Researcher: The target is the molybdopterin synthase sulfur carrier subunit from a BD1-7 clade bacterium.

Target sequence: MIRVLFFAKLREDLGVESLDIGFDSDIQSIHDIIARIRDQRGNDFADNITADGIVTALNHQIVKGNLPVNDGDEVAFFPPVSGG

Starting nanobody, numbered sequentially along the chain: EVQLVESGGGVVQPGGSLRLSCAASGSTFTLLAAAWYRQAPGKQRELVALIFETGSSISADSVKGRFTISRVNAKDTVYLQMNSLRPEDTALYYCYMFRRGSGSLSDYWGQGTLVTVSS

The two are predicted to dock like this:
Amino acid sequence: MIRVLFFAKLREDLGVESLDIGFDSDIQSIHDIIARIRDQRGNDFADNITADGIVTALNHQIVKGNLPVNDGDEVAFFPPVSGG
Amino acid sequence: EVQLVESGGGVVQPGGSLRLSCAASGSTFTLLAAAWYRQAPGKQRELVALIFETGSSISADSVKGRFTISRVNAKDTVYLQMNSLRPEDTALYYCYMFRRGSGSLSDYWGQGTLVTVSS
Repeated sequence: MIRVLFFAKLREDLGVESLDIGFDSDIQSIHDIIARIRDQRGNDFADNITADGIVTALNHQIVKGNLPVNDGDEVAFFPPVSGG
Repeated sequence: EVQLVESGGGVVQPGGSLRLSCAASGSTFTLLAAAWYRQAPGKQRELVALIFETGSSISADSVKGRFTISRVNAKDTVYLQMNSLRPEDTALYYCYMFRRGSGSLSDYWGQGTLVTVSS
């Protein structure tokens, strides 16, 4: 399982604090996780976590790009804005 | 009950510096991540800087090179060092902290501290 965390206004806007994504042969990178989320939760959900200015972390390290993931990893998304 | 207390706001001239502090009061907890957000009049609250308990951090492009987020490991205190302040940095600055609970996420917001940059 890979744990996906949502922070600040993302938690409120998406209505969930976290998701568990099964680790299988189709999941190799952060982009694969996002694709699985899009399939399970829809385009609006996935567009919120891929918007410009979203900060992504892998195992509590801030990262950029499509990094590989392993079973047991944790991916976090922080929004650039938190309400209005 | 956990409360976040921001301090260090005030009025400063352009080019000046301020250091904001955010301390958790009440129950002791282990901080996973902390951030500073700011809200200027008529604008959305925007991310300024973020730090994880690992020390990994980032500042928003608008403040990069001028603002630095840091933490003191032993005190669950988070700082924002603001240098080379500009009038557009005028805003209410909010501290945000997050800790991991057993199976759920606990996050906390401060009440905000006002920073005014004017000549």

Modeller: Every structure and effect discussed here comes from computational prediction, and none is measured.

Researcher: What happens with L32H in the binder's CDR1 and F52T in CDR2?

Modeller: The pair is predicted to be harmless. Binder Leu32 rests against target His60, whereas histidine reaches Leu5 and Phe7 and hydrogen-bonds to Glu74. Binder Phe52 covers target Ala57, His60, Ile62 and Phe78; the smaller threonine keeps His60 and Ile62 and bonds to the His60 backbone. New polar contacts may offset the lost aromatic surface. The starting design remains the running best.

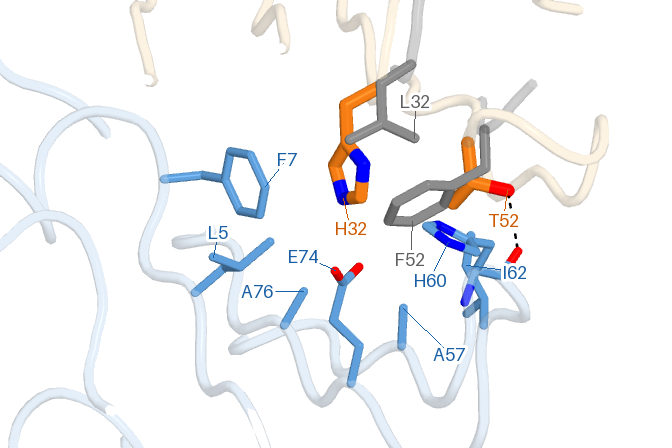
L32H and F52T near target Leu5, Phe7, His60, Ile62 and Glu74, with old side chains gray, new ones orange and target residues blue. Each close-up shows one of several predicted models, with close polar atoms joined by dashes; the text goes by what most predictions agree on, which may be fewer bonds.

Researcher: And I58D, further along CDR2?

Modeller: The modelled interaction gets weaker. Binder Ile58 lies against target Val55 and Ile62, which aspartate only grazes. The pose shifts, and the backbone hydrogen bond between binder Leu47 and target Pro80 disappears. In this setting, losing a hydrophobic contact seems to unsettle the fit, so Ile58 stays.

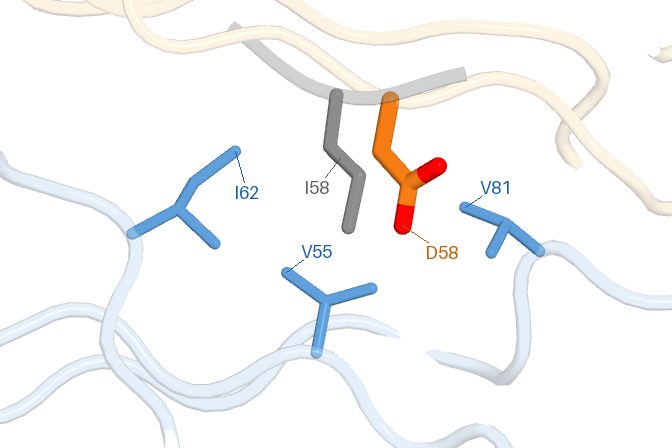
I58D beside target Val55, Ile62 and Val81.

Researcher: What does L50I do in the same loop?

Modeller: It is predicted to be very harmful, and is dropped. Binder Leu50 sits on target Val55 and Phe78, but with isoleucine no reliable pose emerges. Both side chains are hydrophobic and equal in size, so the likely issue is shape: isoleucine branches next to the backbone and may crowd its neighbours.

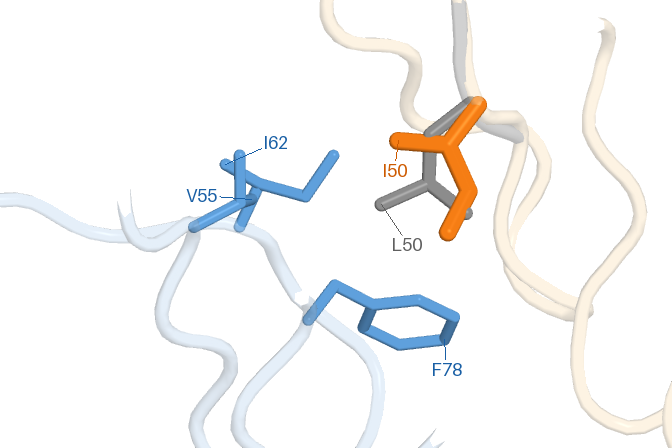
L50I laid onto the earlier design's pose, with target Val55, Ile62 and Phe78.

Researcher: How about L50P, together with S104G in CDR3?

Modeller: The modelled interaction is essentially unchanged. Proline keeps Leu50's contact with target Phe78 but loses Val55, while position 104 makes no lasting contact as serine or glycine. Binder Ala35 now meets Phe78, and binder Ala33 and Phe52 meet target Phe7, which may compensate. Neither substitution is carried forward.

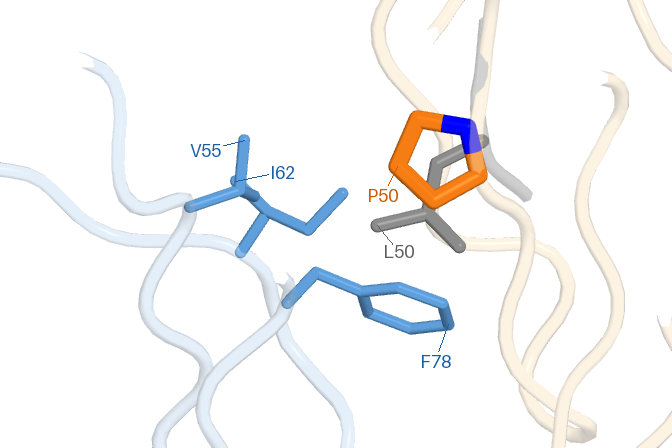
L50P near target Val55, Ile62 and Phe78.

Researcher: What comes of S56H in CDR2 with D107N in CDR3?

Modeller: Together they are predicted to be severely harmful. Binder Ser56 touches target Gln61 and hydrogen-bonds to the Ile62 backbone, and binder Asp107 forms a salt bridge with target Arg11. Histidine is much bulkier than serine, and asparagine removes the bridging charge. No dependable pose remains, and this design cannot separate the two effects. Both are discarded.

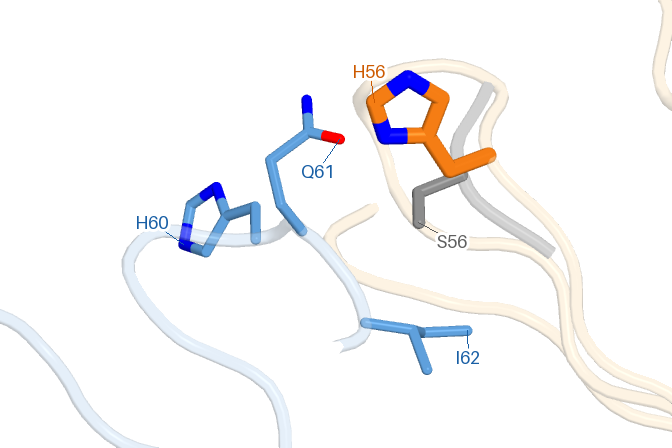
S56H laid onto the earlier design's pose, with target His60, Gln61 and Ile62.

Researcher: And Y96D, at the base of CDR3?

Modeller: The modelled interaction gets far weaker, so Tyr96 stays. This binder tyrosine rests on target Ala8 and hydrogen-bonds to its backbone, while the aspartate design cannot be placed with confidence. Aspartate is probably too short to do either job, and brings a charge to a largely nonpolar patch.

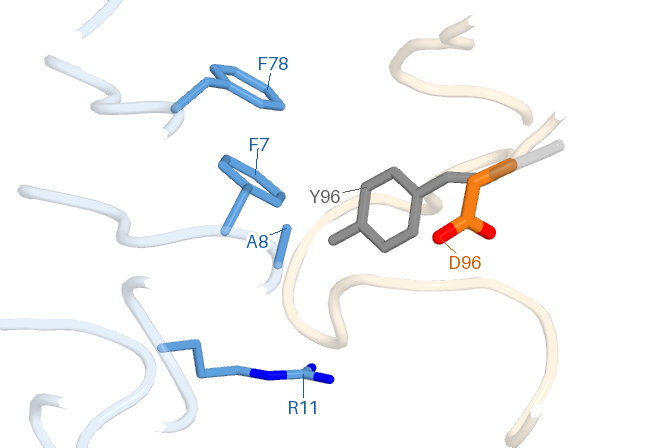
Y96D near target Phe7, Ala8, Arg11 and Phe78.

Researcher: What about E53D in CDR2?

Modeller: This substitution is predicted to be helpful. Binder Glu53 hydrogen-bonds to target His60; aspartate keeps that bond and also nestles against the histidine. Binder Trp109 gains contact with target Ala8 too. The shorter acid may hold the same partner more snugly, with less flexibility to give up. This design becomes the running best.

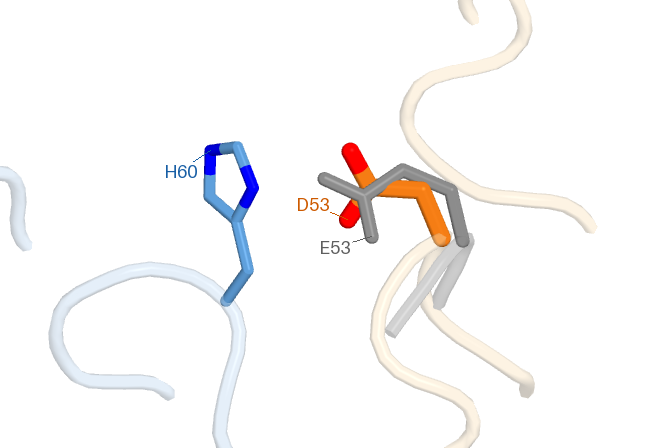
E53D beside target His60.

Researcher: From there, what do D53Y and Y96M do?

Modeller: They make the modelled interaction weaker, and neither is kept. Tyrosine at 53 still touches and bonds to target His60, though without a charge. In the running best, binder Tyr96 contacts target Phe7 and Ala8 and bonds to the Ala8 backbone; methionine retains only the Ala8 packing. That missing bond is a plausible cause, but either substitution could contribute.

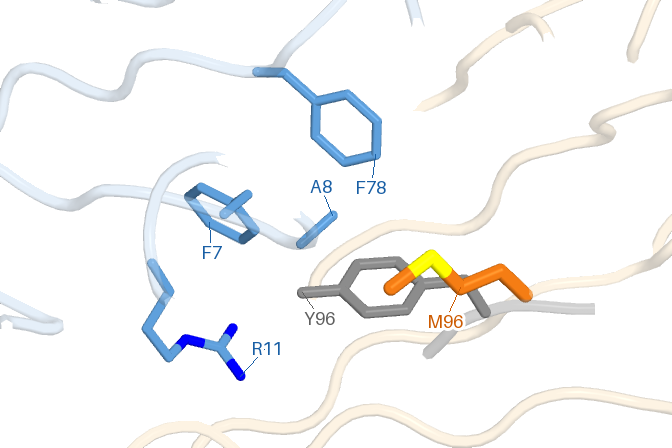
Y96M near target Phe7, Ala8, Arg11 and Phe78.

Researcher: How does T54D fare in CDR2?

Modeller: It is predicted to be strongly harmful. Binder Thr54 leans on target His60 and hydrogen-bonds to its backbone and to Gln61. With aspartate, the prediction settles on no trustworthy pose. A negative charge close to the target's backbone and right beside binder Asp53 may be hard to accommodate. Thr54 stays.

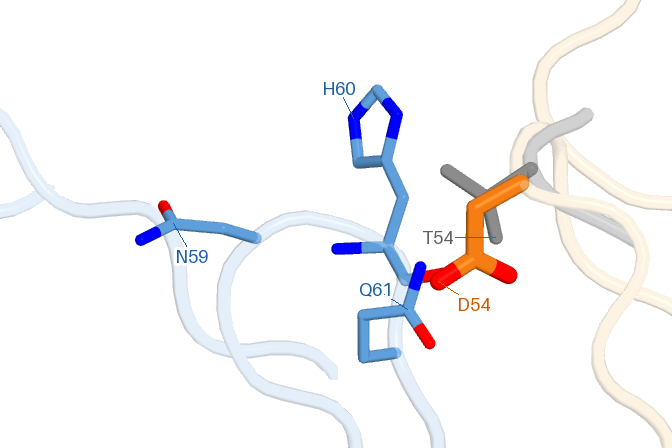
T54D laid onto the earlier design's pose, with target Asn59, His60 and Gln61.

Researcher: And D53S?

Modeller: The modelled interaction gets weaker. Binder Asp53 both touches and hydrogen-bonds to target His60, whereas serine holds no steady contact. Binder Tyr96 also loses target Phe7, and binder Trp109 loses Ala8. Serine appears too short to reach the histidine, so the running best keeps its aspartate.

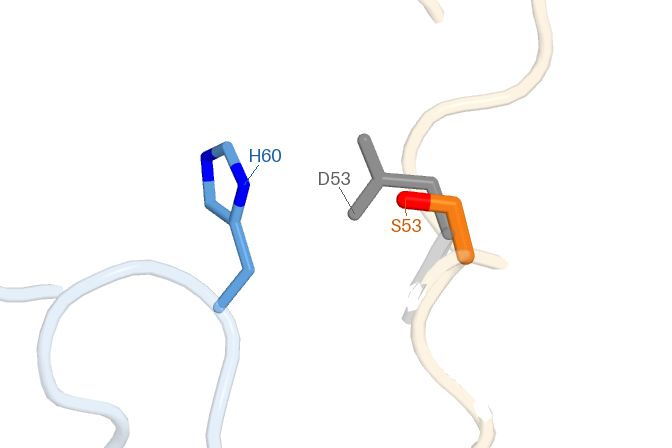
D53S beside target His60.

Researcher: What happens in CDR3 with R100K and L105F?

Modeller: Their combined effect is predicted to be harmless. Binder Arg100 forms a salt bridge with target Glu74 but also sits near the like-charged Arg3; lysine engages neither steadily. Binder Leu105 only brushes the target, while phenylalanine settles on Leu5 and gains a backbone hydrogen bond with Arg11. Gains and losses may cancel, and the running best is unchanged.

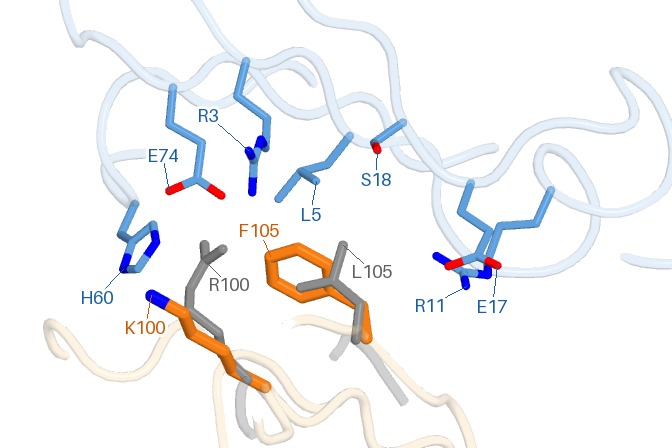
R100K and L105F near target Arg3, Leu5, Arg11 and Glu74.

Researcher: What about F52W with D53E?

Modeller: The modelled interaction becomes much weaker, with no convincing pose, and the pair is dropped. Binder Phe52 fits among target Ala57, His60, Ile62 and Phe78, with Asp53 holding His60 alongside. Glutamate at 53 gives a pose in the starting design, so suspicion falls on tryptophan overfilling this site, though it is not tried alone.

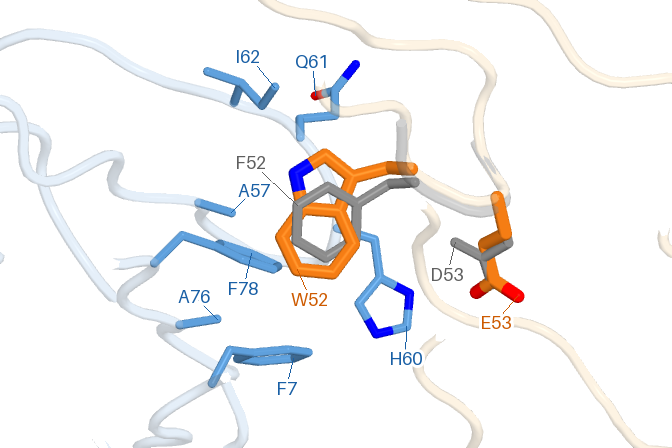
F52W and D53E near target Ala57, His60, Ile62 and Phe78.

Researcher: And S56T in CDR2?

Modeller: It is predicted to be very harmful. Threonine has a hydroxyl like the one binder Ser56 offers the target Ile62 backbone, yet no credible pose survives. The added methyl group may lack room beside target Gln61, or may turn the hydroxyl away. Serine is retained.

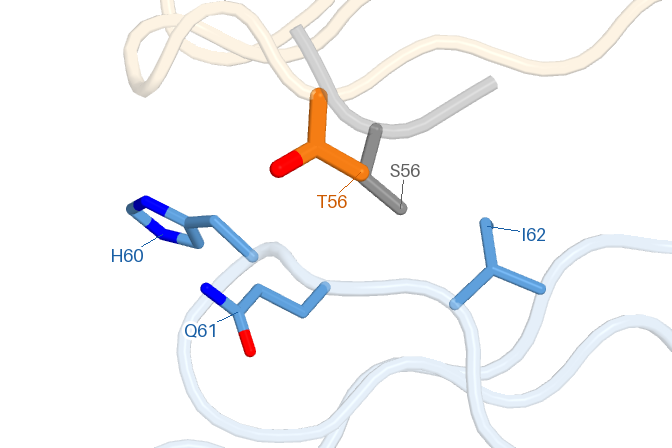
S56T near target His60, Gln61 and Ile62.

Researcher: What does F98L do in CDR3?

Modeller: The modelled interaction stays about level. Leucine lies against target Phe7 just as binder Phe98 does, and binder Leu105 picks up target Leu5. This suggests that position 98 can supply hydrophobic contact without an aromatic ring. With no clear gain, the substitution is not carried forward.

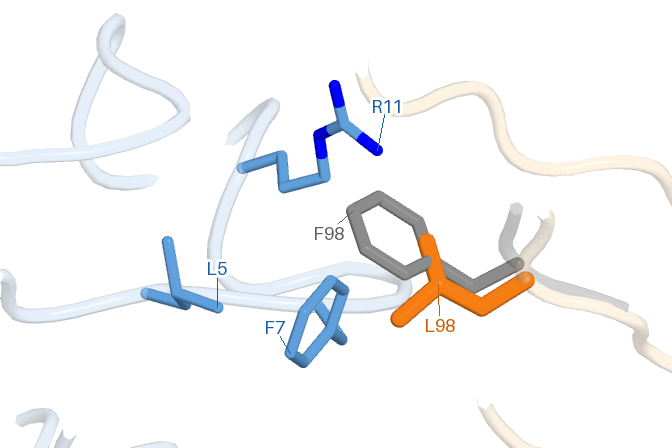
F98L near target Leu5, Phe7 and Arg11.

Researcher: How about S56N?

Modeller: The modelled interaction is far weaker, and Ser56 stays. Asparagine can donate hydrogen bonds, but no reliable pose shows it taking over serine's contacts with target Gln61 and the Ile62 backbone. Histidine, threonine and asparagine are all larger than serine, so tight space is a reasonable inference.

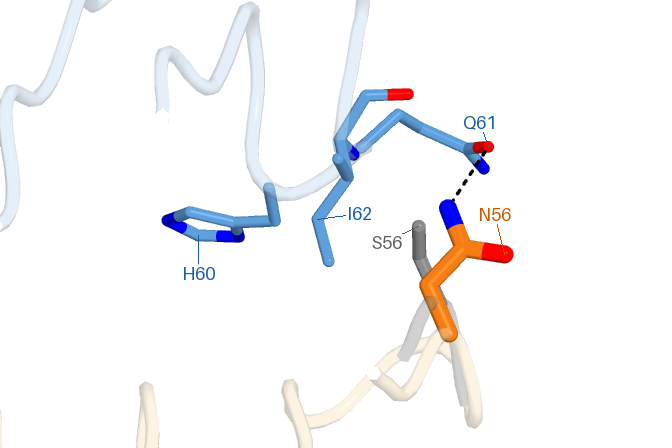
S56N near target His60, Gln61 and Ile62.

Researcher: What comes of F52T paired with T54N?

Modeller: This pair is predicted to be harmful, and is left behind. Both new residues bond to the target His60 backbone, but position 52 gives up Ala57 and Phe78, and position 54 loses its bond to Gln61. Further away, binder Arg45 lets go of target Ser82. F52T is tolerated alongside L32H, so the cost may come from asparagine or from this particular combination.

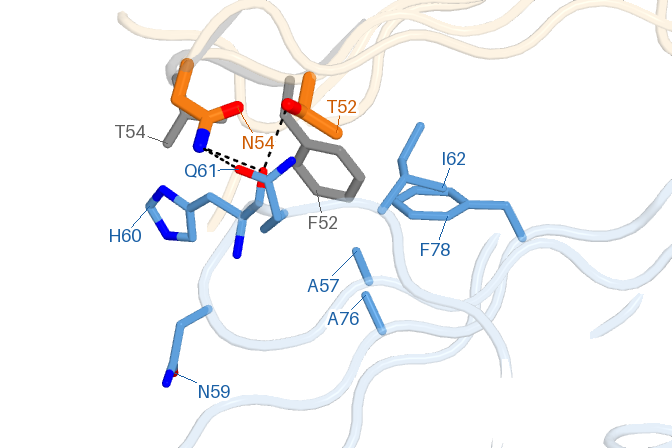
F52T and T54N near target Ala57, His60, Gln61, Ile62 and Phe78.

Researcher: And L105D in CDR3?

Modeller: The modelled interaction gets stronger, making this the running best. Like binder Leu105, aspartate only skims target Leu5, Arg11 and Glu17, so its own contacts do not explain the gain. Elsewhere, binder Leu32 reaches target Phe7, and binder Ala33 and Tyr96 reach Phe78. Replacing a mostly unused hydrophobic side chain may let the loops seat better.

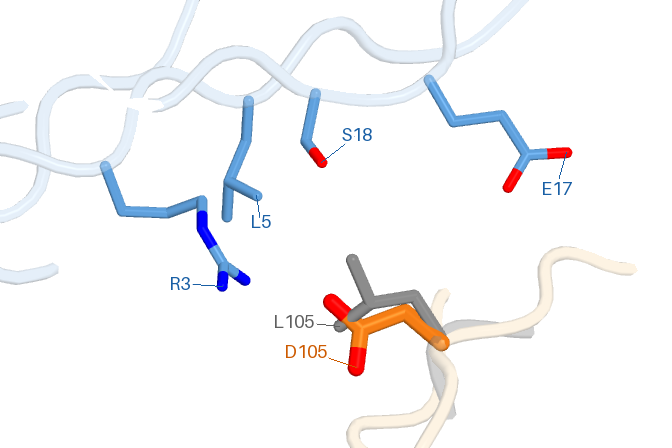
L105D near target Arg3, Leu5, Glu17 and Ser18.

Researcher: What does T54V do?

Modeller: It is predicted to be harmless, though not adopted. Valine keeps binder Thr54's packing on target His60 but loses the hydrogen bonds to the His60 backbone and Gln61. Since valine mimics threonine's shape, a compact, uncharged side chain seems to matter more here than those bonds, which also fits the aspartate and asparagine designs.

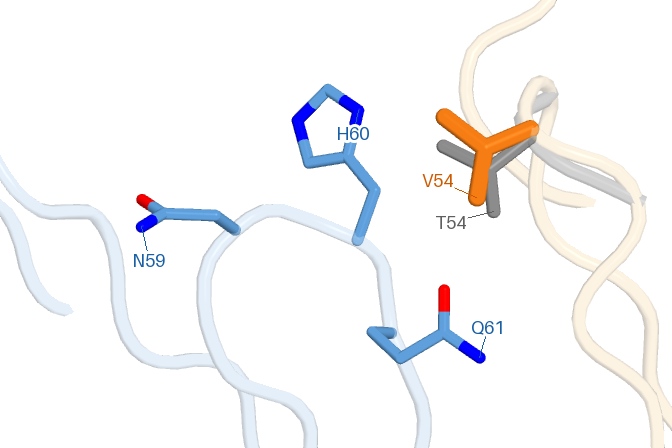
T54V near target Asn59, His60 and Gln61.

Researcher: What happens with I58D and F98M together?

Modeller: The combination is predicted to be helpful, and both are kept. Binder Asp58 gives up isoleucine's packing on target Val55 and only grazes Ile62, while binder Met98 keeps phenylalanine's contacts with target Phe7 and Arg11. Binder Ala33 gains Phe7, and binder Asp105 gains a backbone hydrogen bond with Arg11. Flexible methionine may ease the fit, but it is never tried alone, and I58D by itself is predicted to harm the starting design, so the credit belongs to the pair in this context.

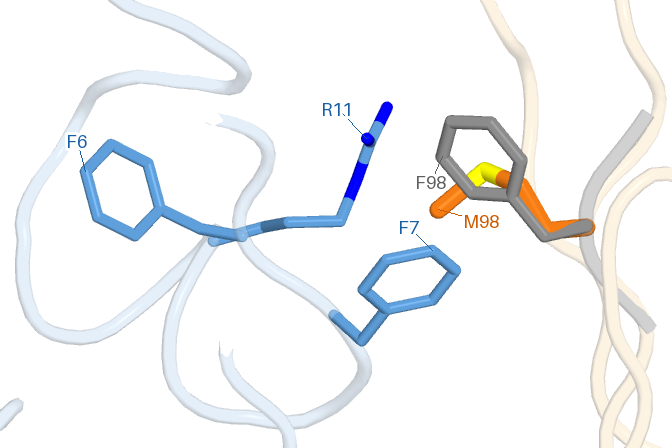
F98M near target Phe6, Phe7 and Arg11.

Researcher: Which design is best overall?

Modeller: That last one, carrying E53D, I58D, F98M and L105D. Its modelled interaction is far stronger than the starting design's, and its interface is predicted with confidence.

Final sequence: EVQLVESGGGVVQPGGSLRLSCAASGSTFTLLAAAWYRQAPGKQRELVALIFDTGSSDSADSVKGRFTISRVNAKDTVYLQMNSLRPEDTALYYCYMMRRGSGSDSDYWGQGTLVTVSS

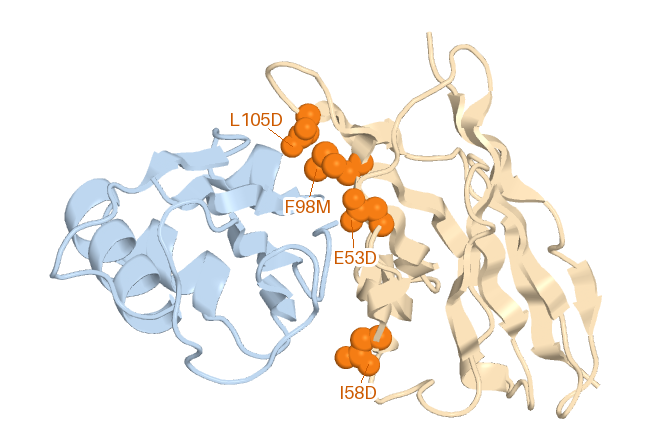
The whole final complex, with the target pale blue, the binder pale orange and side chains that differ from the start as orange spheres.

Researcher: What does this target want from a binder?

Modeller: The predictions favor well-fitted hydrophobic cover over target Phe7, Val55, Ile62 and Phe78. Binder Leu50 and Phe52 supply much of it, with a nonpolar residue at 98 and a tyrosine at 96 that also bonds to the target Ala8 backbone.

Along target His60 to Ile62, they favor small, precisely placed binder side chains: aspartate at 53, threonine or valine at 54, and serine at 56. Binder Asp107 pairs with target Arg11, and aspartate is preferred to leucine at 105. Framework residues Tyr37, Arg45, Leu47 and Trp109 hold the target's tail from Pro79 to Gly83, partly through backbone hydrogen bonds, though no design tests them.

The predictions argue against enlarging position 56, isoleucine at 50, aspartate at 54 or 96, serine at 53 and probably tryptophan at 52. Aspartate at 58 is favored only in the company of the other final substitutions.